# Side-chain replacements in a minibinder for a putative pterin-4-alpha-carbinolamine dehydratase

Our target was a putative pterin-4-alpha-carbinolamine dehydratase from Pseudomonadota.

Target sequence: MSDLKDDVQELVANGWELNADSTRLEKEFVFANFVAAFGFMTQAAIWAEKLNHHPEWSNVYKTVNVGLTTHDTGGLSELDVKLARKMDAIAG

Starting binder sequence: MSSYTIGRVKIEVGGEEMEMTTRFPDKDEEDFRAFETYSKILKSEILANNKNARVYIEMEKKKKE

Predicted structure:
């Protein structure tokens, strides 16, 4: 039994989407404008570097699309959860 | 004809790489200044924490097709 499953379900409850094979978490963050969206990415990037774990993401104007997975495991890991939590906290 | 800017920030630490790709309107000076300001702050923070990091900041203006 894995604590990871419980953590992932908490993220799903907060708006993250789990793909069909449970290997990837995705979330669309929508901000008031580009300034807010890029500010979010800047803060999240600092945390990503501290964790040495990087998202797959992009920004178009006020929208940031984020995908999280751990290639070493072929799925999700605690690092995906940690980074997702930081992103949720930054976005408020 | 509409135009937009693609901003890219690439961070390399050791063998690891992260890229942030953004798109914002070309005519919005607030957006341009935000990209420039935040990317410079990000670069400063990354370099302060990782002396061997390399951070590249690029912008490219585009026209809608």

All structures and binding changes here were computed, and none was confirmed by measurement.

## The binder's second strand and helix

We begin with F24S/L42V/E45T, which was strongly disfavored by the calculation. In the starting binder, F24 on the second strand rested against target F34, while L42 and E45 on the helix covered target A45 and I46 between them. The variant could not be placed reliably on the target. All three side chains had shrunk, so lost packing is a reasonable guess, but we cannot single one out.

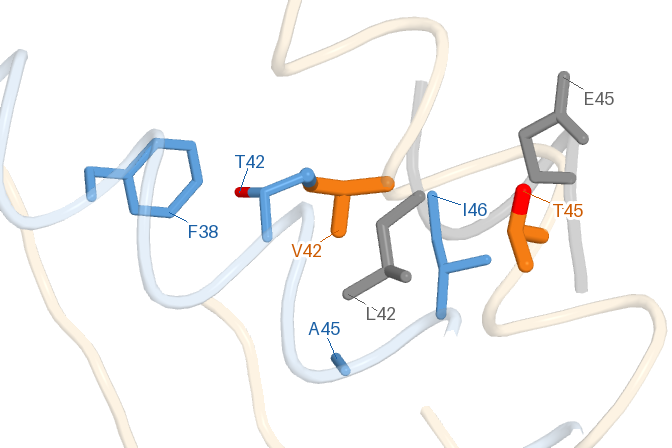
L42V and E45T near target F38, T42, A45 and I46, with old side chains in gray, new ones in orange and target residues in blue. Here and below, any dashes link polar atoms that lie close in one sampled model; some don't hold up in repeat predictions, and the text doesn't count them.

Step two, E19L, was predicted to strengthen binding. The glutamate had made a backbone hydrogen bond to target W57, whereas the leucine only grazed that residue. Further along, binder R23 gained a backbone hydrogen bond to target N59. Perhaps leucine steadied the strand, though its own contacts don't explain the gain. This became the best design so far, and we carried E19L forward.

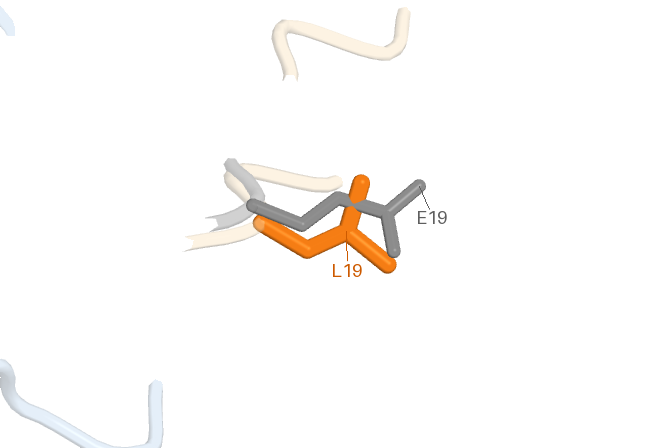
E19L on the binder, with no target residue close enough to be drawn.

Next came E16D/R23E/A34E, and the predicted effect was strongly negative. Binder E16 had only brushed the target, but R23 had paired its backbone with target N59 and Y61 and lain against V60 and Y61. Binder A34 had touched target V35. No trustworthy complex emerged, so we can only suspect that negative charges were poorly suited to those largely nonpolar neighbors.

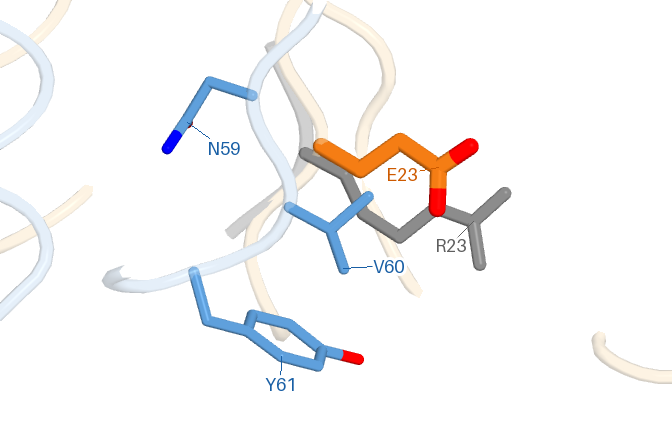
R23E beside target N59, V60 and Y61.

In step four, I11V/E17Y/E45R underperformed in silico. The shorter valine kept little of the isoleucine's contact with target E49, the tyrosine lost a faint touch on target H54, and the arginine met target I46 as the glutamate had. Binder M18 also slipped away from target A48 and E49. Looser packing around E49 may account for the result.

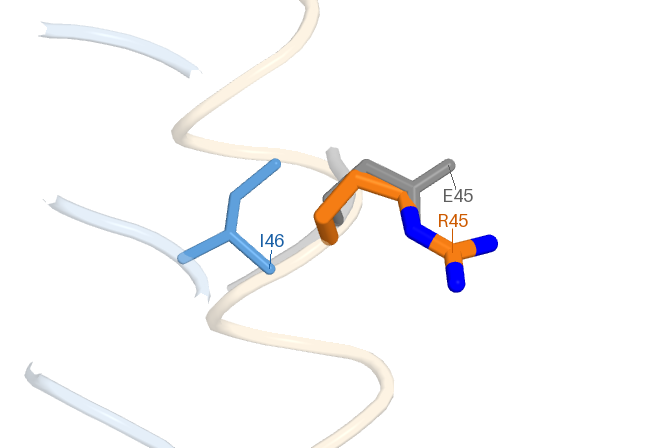
E45R next to target I46.

## The helix near target F34 and V35

Y4F/F35Y/L42F was computed to be highly unfavorable. Binder position 4 still skimmed target Y61, and position 35 still met target F34 and F38. The new F42 even added target T42 to A45 and I46. But look at the binder's strand: M18 lost target A48, M20 lost target F38, and R23 lost a hydrogen bond to target N59. Extra bulk on the helix may have disturbed the strand's fit.

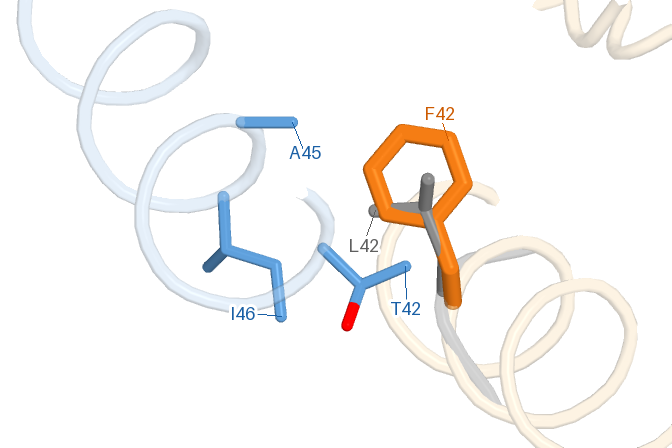
L42F among target T42, A45 and I46.

Step six was a single replacement, A34V, and the calculation disfavored it. Alanine had touched only target V35, and valine reached target F34 as well. Elsewhere, binder M18 picked up target W57, but binder Y38 lost target T42, and R23 again gave up a hydrogen bond to target N59. The branched side chain may have nudged the whole binder.

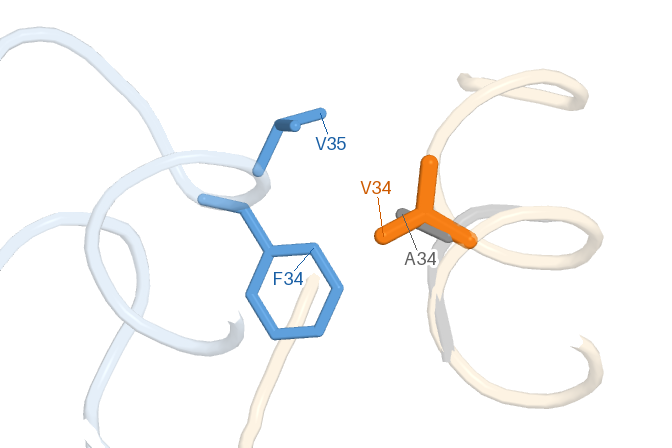
A34V beside target F34 and V35.

What about methionine at the same position? A34M was predicted to weaken binding. It touched target V35 just as alanine did, so the contacts offer no explanation. Since both larger side chains fell short, we might infer that the helix sat best here with a small one. Alanine stayed.

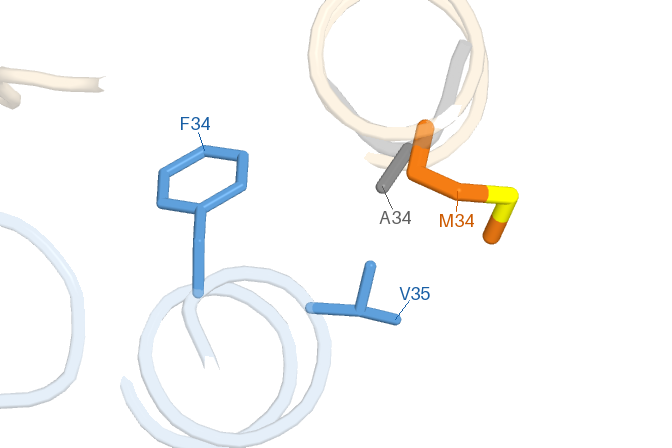
A34M beside target F34 and V35.

Step eight, D31A, outperformed the best design so far in silico. Both side chains lay against target F34, and nothing else changed in the contacts. Why would alanine help? A carboxylate pressed against an aromatic ring gives up water with little in return, and a methyl group probably avoided that cost. We kept D31A alongside E19L.

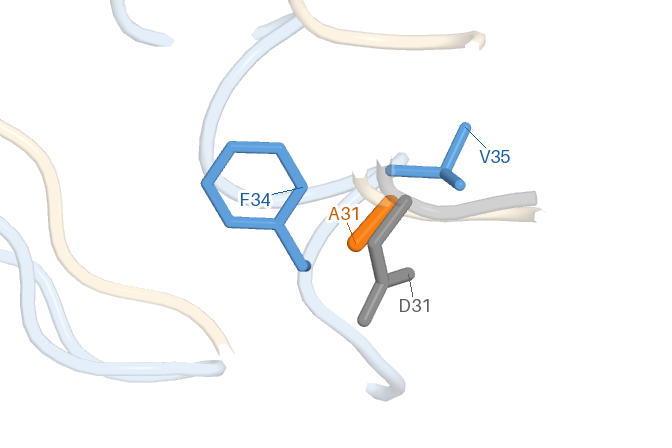
D31A near target F34 and V35.

## Around the rim and along the strand

G14D left predicted binding essentially unchanged. This position sat in a binder loop, where neither glycine nor aspartate made lasting contact with the target, so the added charge presumably faced solvent. The replacement was not kept.

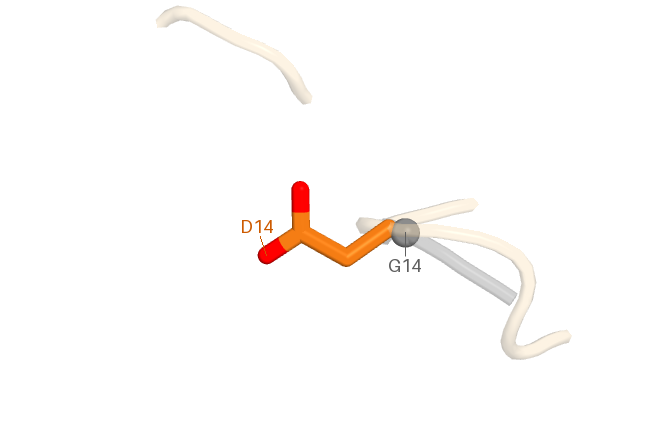
G14D on the binder, with no target residue near enough to show.

With M18K/L19M/F24E, the predicted effect was large and negative. Binder M18 had lain across target A45, A48 and H54, and lysine retained only H54. L19, which in this model of the best design so far did make a backbone hydrogen bond to target W57, became a methionine that hardly reached it. Glutamate at position 24 lost target F34 entirely.

Binder T22 gained a hydrogen bond to target N59, but M20 came off target A45, and R23 lost hydrogen bonds to target N59 and Y61. Putting charges on two hydrophobic anchors plausibly loosened the strand, although this step cannot separate their effects.

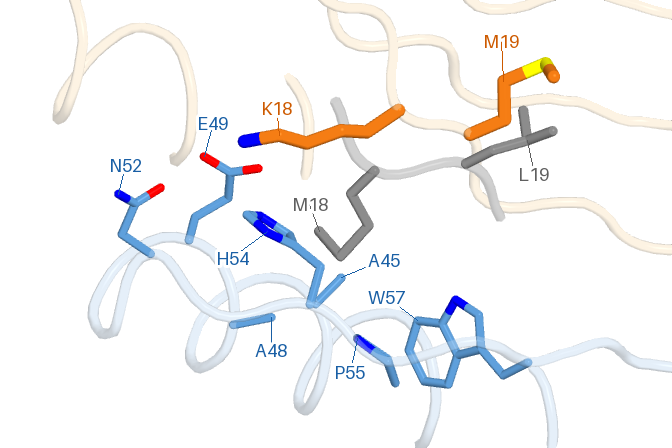
M18K and L19M with target A45, A48, E49, N52, H54, P55 and W57.

Step eleven, E36K, was computed to be about neutral. Neither residue at this helix position engaged the target steadily, which probably explains why even a charge reversal mattered so little. We stayed with glutamate.

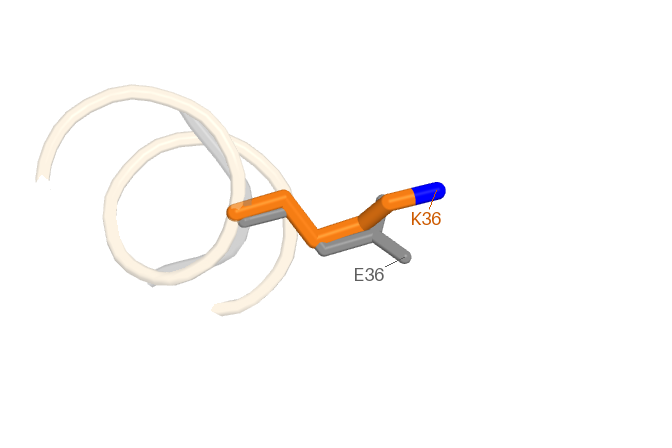
E36K on the binder, with no target residue within drawing range.

The calculation neither favored nor disfavored P25L. Proline, near the end of the binder's second strand, leaned on target Y61, and leucine did the same. Either nonpolar side chain seemed adequate against that ring, and proline remained.

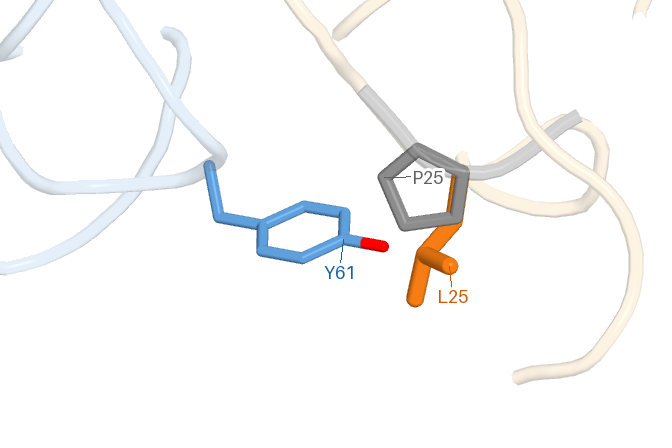
P25L against target Y61.

## Positions around target F38

Y38L performed about as well in silico as the best design so far. The binder's tyrosine had spanned target V35, F38 and G39, while leucine reached only F38. The wider footprint apparently added little, as long as a hydrophobic group still covered that ring. Tyrosine was retained.

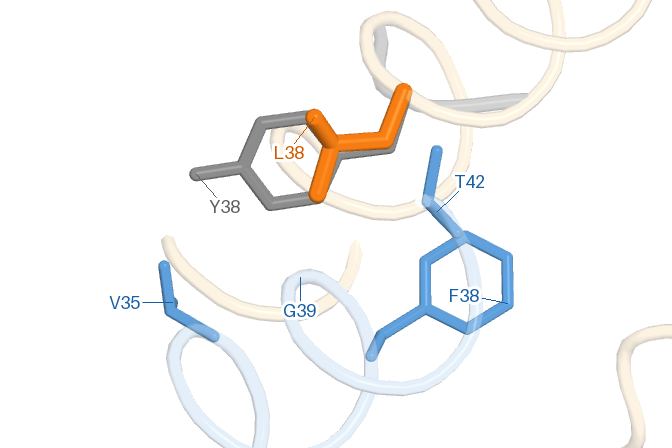
Y38L facing target V35, F38, G39 and T42.

Step fourteen, T22N/Y38F/I46Y, was predicted to weaken binding greatly. Asparagine kept the threonine's contacts with target F34, F38 and N59, and the binder's new phenylalanine traded target V35 for T42. Binder Y46 kept target E49, added packing and a hydrogen bond with target H54, and hydrogen-bonded to the backbone of target A45 and E49. Binder N49 also reached target E49.

Meanwhile, binder M18 lost target A45 and A48, and M20 lost A45 too. One reading is that the tyrosine displaced the methionines, and another is that asparagine was too polar for its aromatic neighbors. Both could hold.

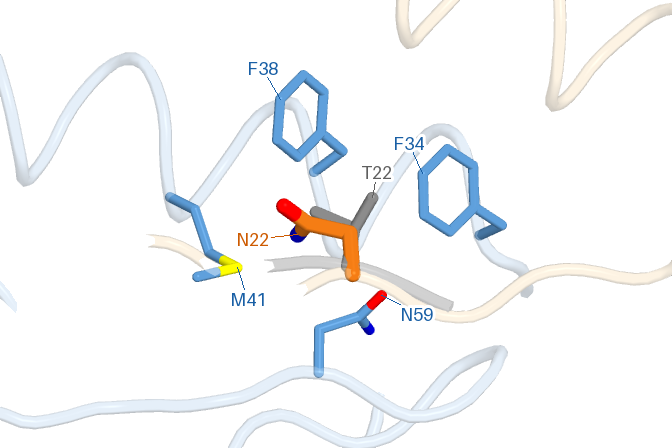
T22N among target F34, F38, M41 and N59.

Then came T22V/N50K/Y56F, which was favored by the calculation. Valine resembles threonine with a methyl in place of the hydroxyl, and it kept target F34, F38 and N59 while adding M41. In a binder loop, K50 formed a hydrogen bond to the backbone of target E49, where asparagine had had no stable partner. Position 56, on the binder's third strand, made no lasting target contact either way. Better hydrophobic burial and the new bond are both plausible contributors, but neither was tested alone. All three replacements went forward.

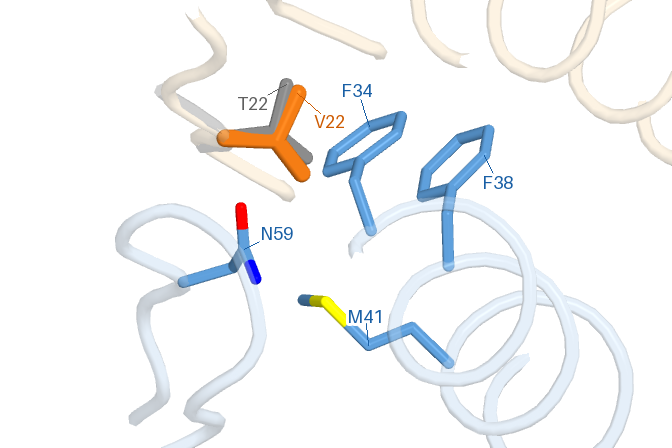
T22V among target F34, F38, M41 and N59.

V9Y/P25I/Y38R underperformed by a wide margin in silico. Beforehand, binder V9 had just reached target F38, P25 had rested on target Y61, and Y38 had covered target V35, F38, G39 and T42. The variant gave no dependable bound arrangement. Leucine had been tolerated at binder positions 25 and 38, so we might suspect the arginine's charge on a nonpolar patch, or crowding by the new tyrosine, without ruling out the isoleucine.

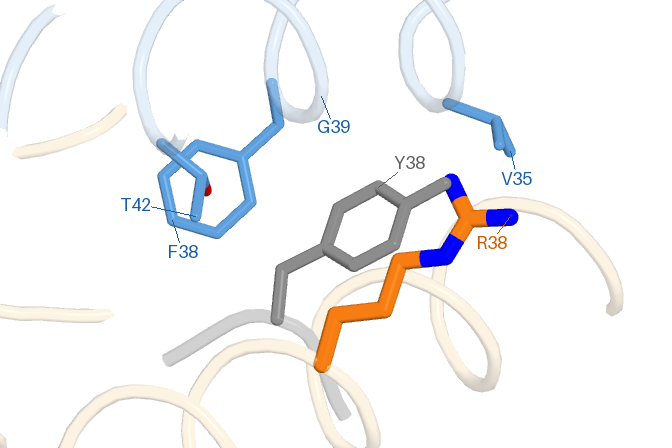
Y38R with target V35, F38, G39 and T42, the variant laid onto the earlier design's pose.

## The edge near target N52 and H54

In step seventeen, E16K had no appreciable predicted effect. Glutamate had lightly touched target H54, whereas lysine lay against target N52, and binder R23 lost its packing against target Y61. These small changes may have offset each other, and the replacement was set aside.

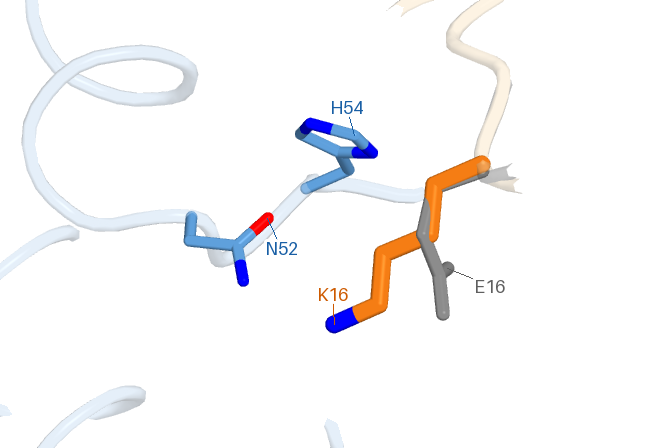
E16K near target N52 and H54.

## The interface as a whole

The best design overall carried E19L/T22V/D31A/N50K/Y56F. It was computed to be far more favorable than the start, and its interface was predicted with confidence.

Final binder sequence: MSSYTIGRVKIEVGGEEMLMTVRFPDKDEEAFRAFETYSKILKSEILANKKNARVFIEMEKKKKE

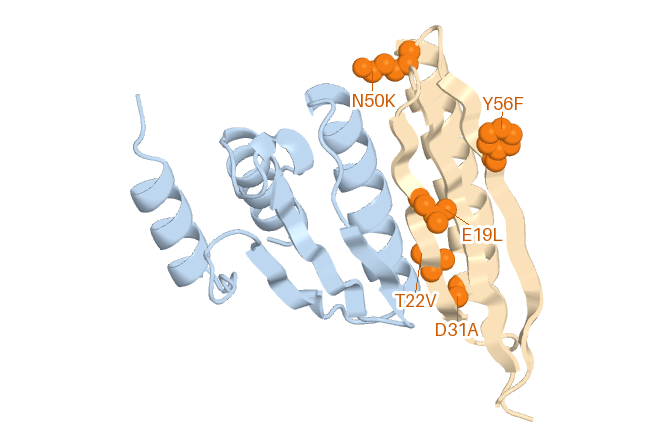
The whole final complex, with the target in pale blue, the binder in pale orange and side chains that differ from the start as orange spheres.

So what did the predictions favor against this target? They favored a strand whose backbone paired with target N59 and Y61, through binder T21 and R23, and whose alternating side chains formed a hydrophobic row. Binder M18 and M20 covered the region around target A45, H54 and W57, V22 sat among target F34, F38 and M41, and F24 met target F34. Leucine was preferred to glutamate at binder position 19, despite little direct contact.

On the binder's helix, the predictions favored small nonpolar residues, A31 and A34, opposite target F34 and V35. Larger hydrophobic side chains, F35, Y38 and L42, covered the target's helical face from F34 to I46, with leucine an acceptable alternative at binder position 38. Binder I11, I46 and K50 gathered around target E49.

What the predictions suggest avoiding is extra bulk at binder position 34 and, less certainly because those replacements came in groups, charged or polar side chains in the hydrophobic row. New contacts were no guarantee of a predicted gain, especially when they came at the expense of the binder's M18 and M20.